The target is 5-carboxymethyl-2-hydroxymuconate Delta-isomerase from Burkholderiaceae.

Here is its sequence: MPHLVIAYAQAIESEVNIAHLVDAVHQGAVDSGLFPDGYDIKTRALAYQHVRMGDTQDTFIHVTVRLLSGRNDEQKSKLTLGIVQHIRALAPRVSCVTAEAVDMNRAAYSKDVVHN

And here is our starting minibinder: GEEEEEEEVLRYALAQKELHAKIFFRIYASYGEMSKEEIMEEFLEHFRENVEAMLERARRRRERRERGEEDD

The two are predicted to dock like this:
């Protein structure tokens, strides 16, 4: 049950359609094959208004994938690379594009989902 | 030199073109607002921007190496 949390520099909104970015990151996770039938991929984005990237005018997009444990490093690497590739297709001028996969403890994850 | 580095970037961009086109068409087609021809025109402009950005990043990396700096 992964959560895809997109953080980005607010300044990129002039060049990147954020709704498209959310859809692209979501599709990157779908294309990884790690979340087959019955998984609800949950994707969201939030702008950071105040940003410093070293001593540059660089911008960023960073995705944290919170997923239940059980995948190996190769699977996680394929997932994060695919997400970066999906982002880059839509965001050619963003300086820093990164993604990471972080395991959630299964015993500490709870859900109550009702579809409308 | 610079010409050889630009060739490497362009070869990489060509290898990425199919993936970028697939992603772009999938996203834009899902909204149903543009014809295939309009999506193609938008993709070509967007991909041109991608190649220009790749070339600029390669140039910045070369300049950093020439100053004795490395990316982390």
């Amino acid at each position: 049950m992964p959560h895809l949390v997109i953080a980005y520099a607010q300044a990129i909104e002039s060049e990147v359609n954020i709704a498209h970015l959310v859809d692209a990151v979501h599709q990157g996770a779908v294309d990884s094959g790690l979340f087959p039938d019955g998984y609800d991929i949950k994707t969201r984005a939030l702008a950071y208004q105040h940003v410093r990237m070293g001593d540059t005018q660089d911008t960023f997009i960073h995705v944290t994938v919170r997923l239940l444990s059980g995948r190996n490093d190769e699977q996680k690497s394929k997932l994060t690379l695919g997400i970066v590739q999906h982002i880059r297709a839509l965001a050619p001028r963003v300086s820093c594009v990164t993604a990471e996969a972080v395991d959630m403890n299964r015993a500490a994850y709870s859900k109550d989902v009702v579809h409308n | 030199g610079e010409e050889e580095e630009e060739e490497e970037v362009l070869r990489y961009a060509l290898a990425q073109k199919e993936l970028h086109a697939k992603i772009f068409f999938r996203i834009y087609a899902s909204y149903g607002e543009m014809s295939k021809e309009e999506i193609m025109e938008e993709f070509l402009e967007h991909f041109r921007e991608n190649v220009e950005a790749m070339l600029e990043r390669a140039r910045r990396r070369r300049e950093r190496r020439e100053r004795g700096e490395e990316d982390d």

Every structure and outcome we discuss comes from computer prediction rather than measurement.

In round one, the starting design is our reference, the design to beat. With the binder substitutions Phe24→Ile and Glu49→His, predicted binding weakens. The original side chains only graze the target, Phe24 at its Leu90 and Glu49 at its Pro92 and Arg93. The variant has no reliable placement, so contacts cannot tell us which substitution is responsible.

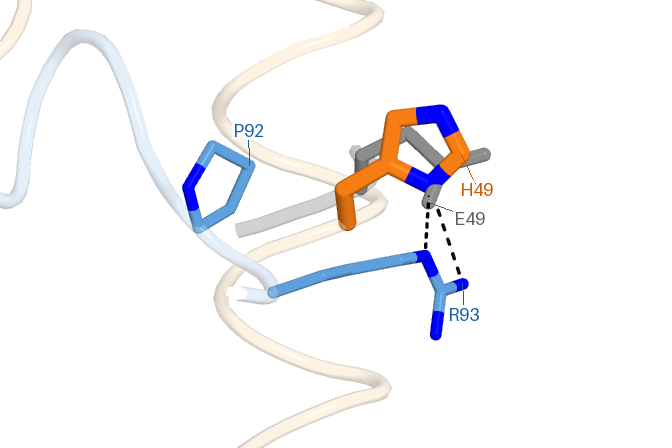
Glu49→His near target Pro92 and Arg93, with the old side chain in gray, the new one in orange and target residues in blue. Dashes in these pictures mark polar contacts in a single prediction; some don't hold up in repeat predictions, and the text doesn't count them.

Round two brings Glu49→Leu and Ala53→Ser: predicted binding holds steady against the reference. Leu49 rests against target Pro92 and Arg93, while Ser53 trades alanine's packing on that proline for a hydrogen bond to its backbone. Other contacts come and go along the binder's first helix. The gains and losses may cancel, and we keep the starting design.

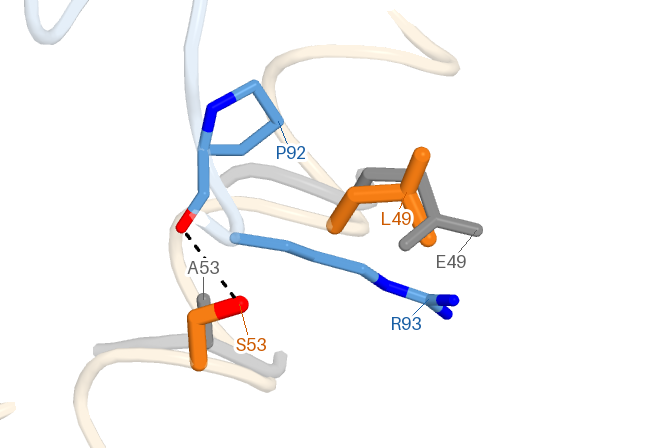
Glu49→Leu and Ala53→Ser beside target Pro92 and Arg93.

Round three, Leu19→Pro with Arg57→Ile, probably gives a worse binder, going by the prediction. In the reference, Leu19 touches target Gln85, and Arg57 hydrogen-bonds to the backbone of target Pro92, though it lies near the target's similarly charged Arg88. The variant cannot be placed with confidence. Proline may disrupt the first helix, and isoleucine's side chain cannot supply that hydrogen bond.

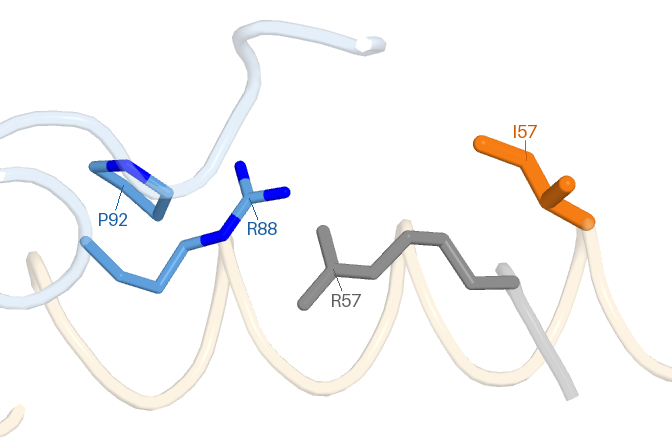
Arg57→Ile, laid onto the reference pose, near target Arg88 and Pro92.

With Phe24→Tyr and Arg26→His in round four, modelled binding stays about level. Tyr24 sits more fully against target Leu90. Arg26 packs against target Gln27 and forms a salt bridge with target Asp31, whereas His26 offers just a hydrogen bond to that glutamine. Added packing may offset the polar contacts lost here and on the binder's second helix. The reference stands.

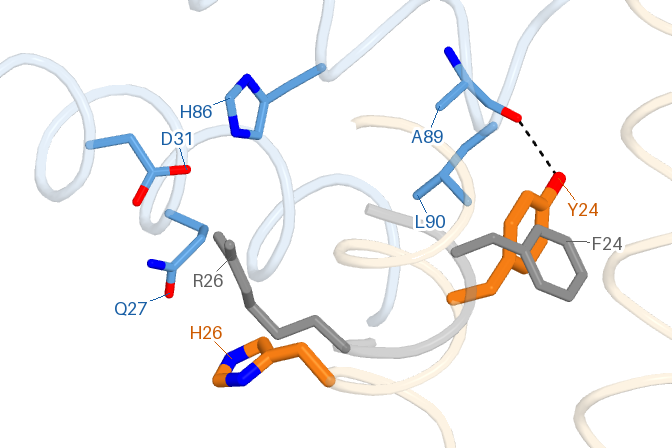
Arg26→His and Phe24→Tyr with target Gln27, Asp31, His86, Ala89 and Leu90.

Round five tries Ile23→Val and Arg57→Trp: predicted binding falls far below the reference. Binder Ile23 normally lies against target His86 and Ala89. Valine may be too short to fill that space, while tryptophan puts a bulky ring where arginine reaches the target's backbone. Without a dependable pose for the variant, both explanations remain guesses.

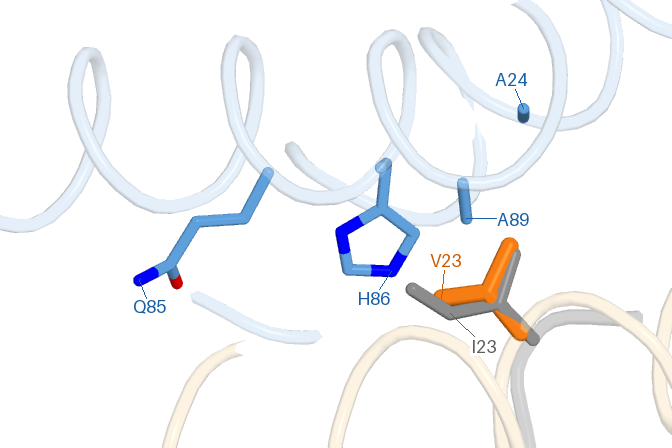
Ile23→Val among target Ala24, Gln85, His86 and Ala89.

Round six, Tyr28→Asp with Glu49→Tyr, is expected to give a much worse binder. In the reference, Tyr28 leans on target His20, and a short, charged aspartate would struggle to replace that aromatic surface. Tyrosine at binder position 49 might also crowd the target loop carrying Pro92. No trustworthy arrangement emerges to separate these possibilities.

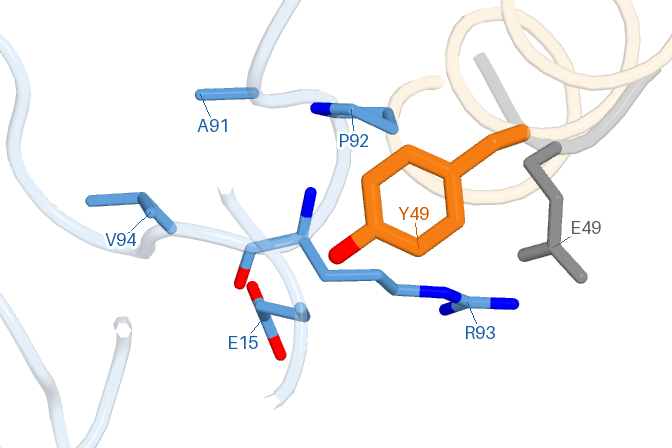
Glu49→Tyr, overlaid on the reference pose, near target Glu15, Ala91, Pro92, Arg93 and Val94.

With Tyr31→Lys and Glu49→Tyr in round seven, computed binding weakens. Binder Tyr31 does two jobs, packing against target His20 and hydrogen-bonding to target Asp23. Lysine could in principle pair with the aspartate, but it lacks the ring. The variant's position is uncertain, and Tyr49 may share the blame, so we still keep the starting design.

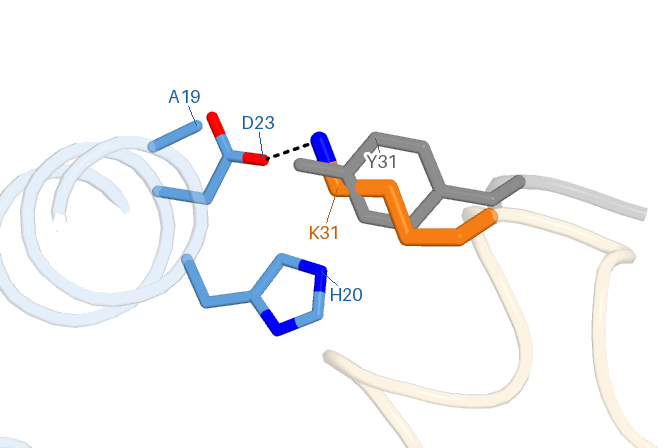
Tyr31→Lys beside target Ala19, His20 and Asp23.

Round eight makes His20→Leu and Asn50→Tyr in the binder: predicted binding improves greatly over the reference. Where the histidine touches only target Ala89, Leu20 also reaches target Arg88. Tyr50 gives up asparagine's hydrogen bonds to the backbone of those two residues and lies against target Arg88 and Pro92. Arginine's long carbon stem and proline's ring both offer surface for nonpolar packing, which may explain the gain, although we cannot divide the credit. Binder Tyr28 also gains a hydrogen bond to target His20. We carry both substitutions forward in a new reference.

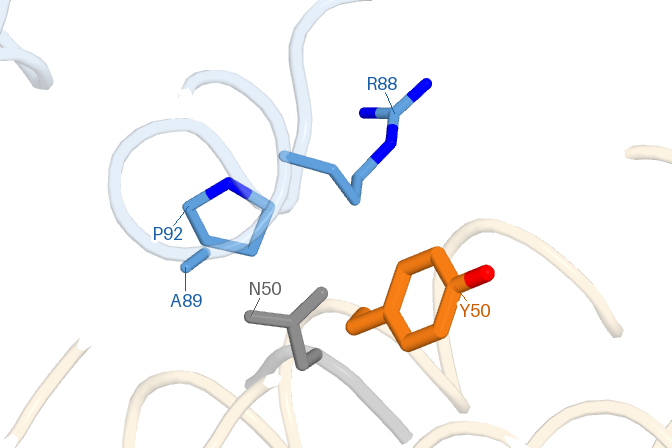
Asn50→Tyr with target Arg88, Ala89 and Pro92.

Round nine, Ile23→Leu with Ile27→Asn, yields what is predicted to be a far worse binder. In the reference, Ile23 covers target Gln85, His86 and Ala89, and Ile27 covers target Ala24, Gln27 and Leu90, so together they span two target helices. The variant finds no convincing fit. Polar asparagine may suit this largely nonpolar patch poorly, and leucine's different branching could matter too.

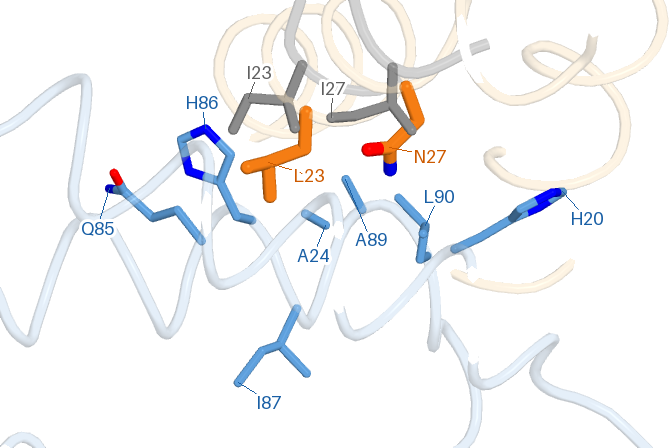
Ile23→Leu and Ile27→Asn, laid onto the reference pose, near target Ala24, Gln85, His86, Ala89 and Leu90.

With Ile23→Val and Glu52→Met in round ten, predicted binding weakens sharply. Val23 still touches target His86 and Ala89 but, being one carbon smaller, no longer reaches target Gln85. Met52 loses glutamate's salt bridge to target Arg93 and makes no lasting contact in return. Either loss could contribute.

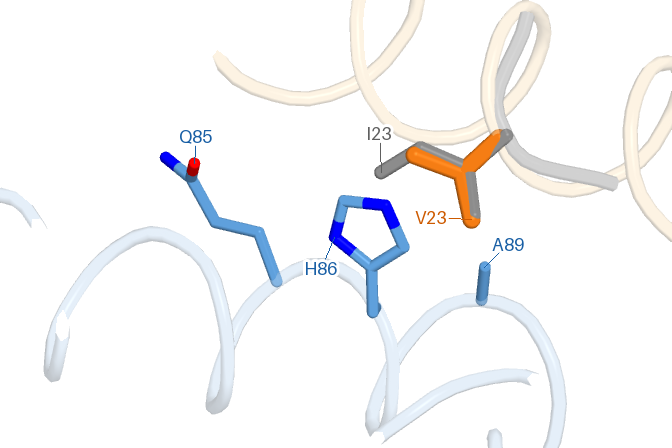
Ile23→Val beside target Gln85, His86 and Ala89.

Round eleven pairs Ile23→His with Arg26→Val: modelled binding deteriorates badly against the reference. We have no reliable pose, so we reason from chemistry. Histidine puts a flat, polar ring where isoleucine fits against a target helix, and valine cannot reproduce arginine's salt bridge to target Asp31.

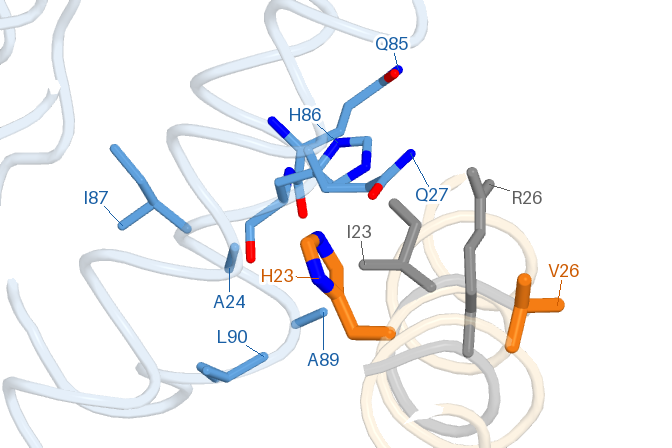
Ile23→His and Arg26→Val, overlaid on the reference pose, near target Ala24, Gln27, Gln85, His86 and Ala89.

Round twelve, Ile27→Val with Arg60→Lys, probably makes a worse binder, according to the prediction. Val27 keeps target Ala24 and Leu90 but loses target Gln27, and binder Tyr28 and Tyr31 each lose some packing. Neither side chain at binder position 60 holds a steady contact here, so the shortened residue 27 is the likelier cause. We stay with the round eight design.

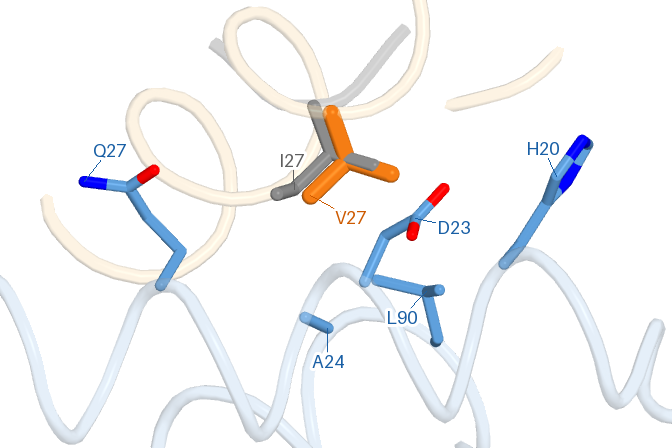
Ile27→Val among target His20, Asp23, Ala24, Gln27 and Leu90.

With His46→Asn and Glu49→Leu in round thirteen, predicted binding improves. Asn46 keeps histidine's contact with target Pro92 but gives up target Leu90. Leu49 meets target Pro92 and Arg93, as the glutamate does in the reference, and binder Glu52 loses its salt bridge. Contacts alone do not explain the gain. Leucine may suit the proline ring better, but it brings no net benefit in round two, so any advantage seems to depend on the surrounding sequence. This pair joins the reference.

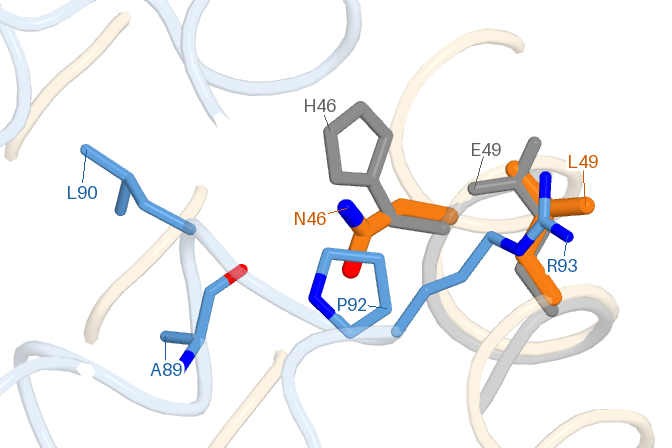
His46→Asn and Glu49→Leu with target Ala89, Leu90, Pro92 and Arg93.

Round fourteen introduces Glu6→Asn and Ala29→Arg: computed binding is about the same as for the reference. Both positions are on the binder's first helix, and neither engages the target consistently before or after. That fits the neutral outcome, and we keep neither substitution.

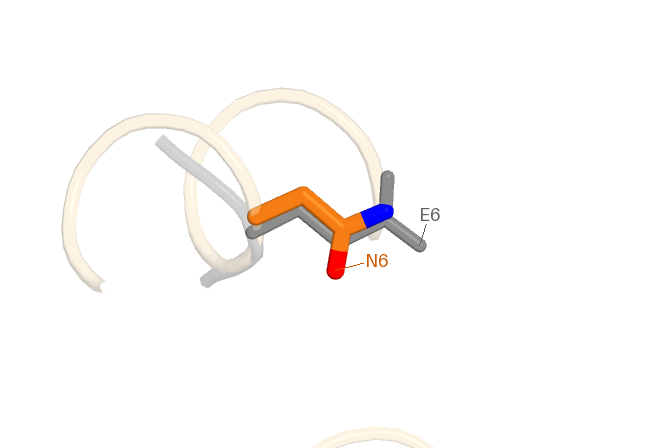
Glu6→Asn, with no target residue close enough to draw.

Round fifteen, Glu18→Pro with Leu44→Glu, probably gives a better binder, as modelled. Position 18 is on the binder's first helix and position 44 on its second, and neither makes a stable target contact in either design. The contacts offer no explanation. A shift in how the helices sit is conceivable, but proline usually strains a helix, so we should not draw a general rule. Both substitutions enter the reference.

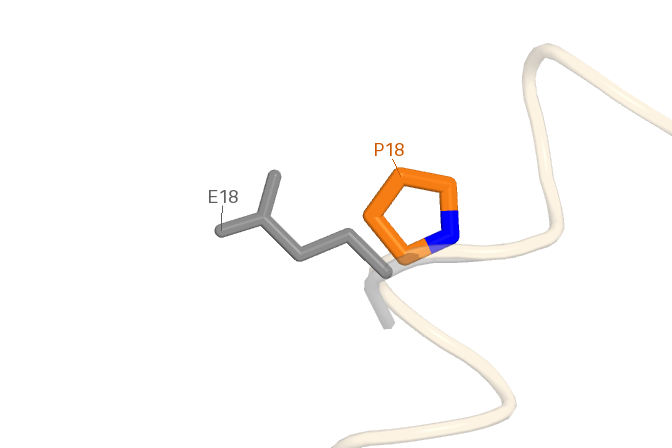
Glu18→Pro, with no target residue near enough to show.

With Gly1→Asn and Lys17→Arg in round sixteen, predicted binding holds steady. One substitution sits at the binder's amino terminus, and the other preserves a positive charge on its first helix. Old and new residues alike lack any persistent target contact, and the reference is unchanged.

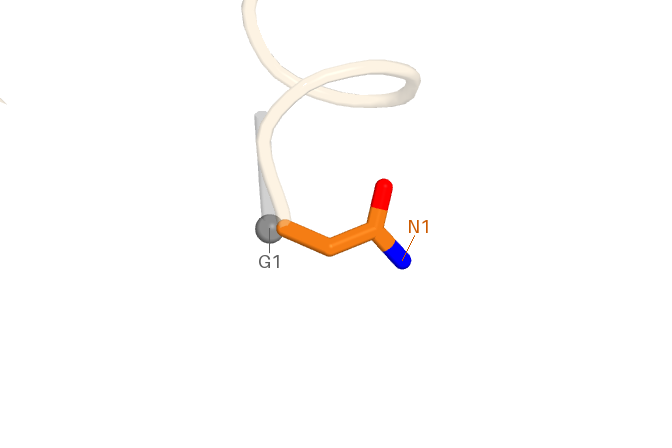
Gly1→Asn, with no target residue within drawing range.

Round seventeen tests Ala21→Lys and Ala53→Gly: predicted binding drops steeply from the reference. Binder Ala21 has no regular target partner, while Ala53 touches target Arg93. The variant cannot be positioned reliably. Glycine removes the contacting methyl group and may loosen the second helix, and the much longer lysine might disturb the binder's own packing. We discard both.

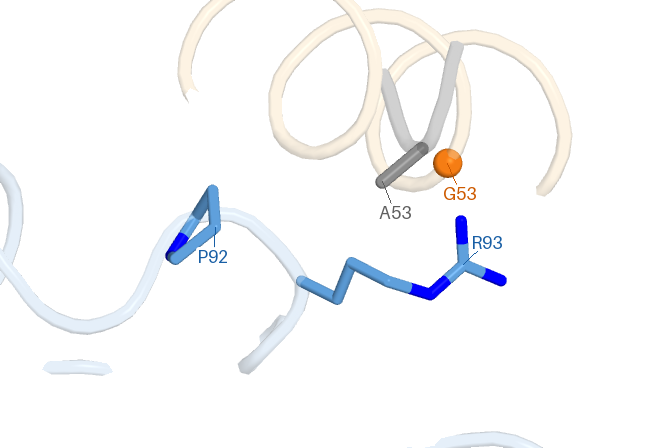
Ala53→Gly, laid onto the reference pose, near target Pro92 and Arg93.

The best design overall is therefore the one from round fifteen, carrying His20→Leu, Asn50→Tyr, His46→Asn, Glu49→Leu, Glu18→Pro and Leu44→Glu. Its interface is modelled with confidence, and it is predicted to bind far better than the starting design.

Here is its sequence: GEEEEEEEVLRYALAQKPLLAKIFFRIYASYGEMSKEEIMEEFEENFRLYVEAMLERARRRRERRERGEEDD

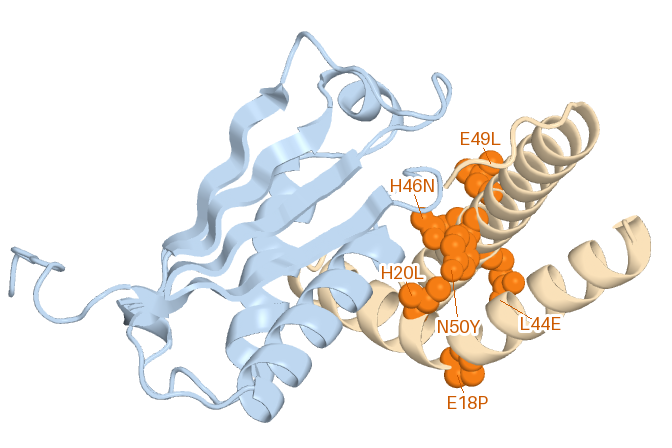
The whole final complex, with the target in pale blue, the binder in pale orange and side chains that differ from the start as orange spheres.

So what does this target want from a binder? The predictions favor a nonpolar face on the binder's first helix, with Leu19, Leu20 and Ile23 along the target helix from Gln85 to Ala89, and Ile27 spanning target Ala24, Gln27 and Leu90. Beside that face, they favor tyrosines at binder positions 28 and 31, which pack and hydrogen-bond around target His20 and Asp23, and arginine at 26 opposite target Asp31.

On the second helix, they favor Tyr50 and Leu49, accompanied by Asn46 and Ala53, covering target Arg88, Pro92 and Arg93. Complementary charges complete the final model, where binder Glu52 again pairs with target Arg93, and binder Arg57, Arg60 and Arg64 meet the acidic patch of target Asp55 and Asp58. These salt bridges vary between models, so we hold them more loosely.

The predictions argue against shrinking or reshaping the binder's isoleucines at 23 and 27, swapping its tyrosines at 28 and 31 for charged residues, or replacing Arg57 with a hydrophobic one. They also disfavor aromatic rings at 49, proline at 19 and glycine at 53. Each warning comes from paired substitutions, and the most consistent concerns Ile23: every variant that replaces it is predicted to bind far worse.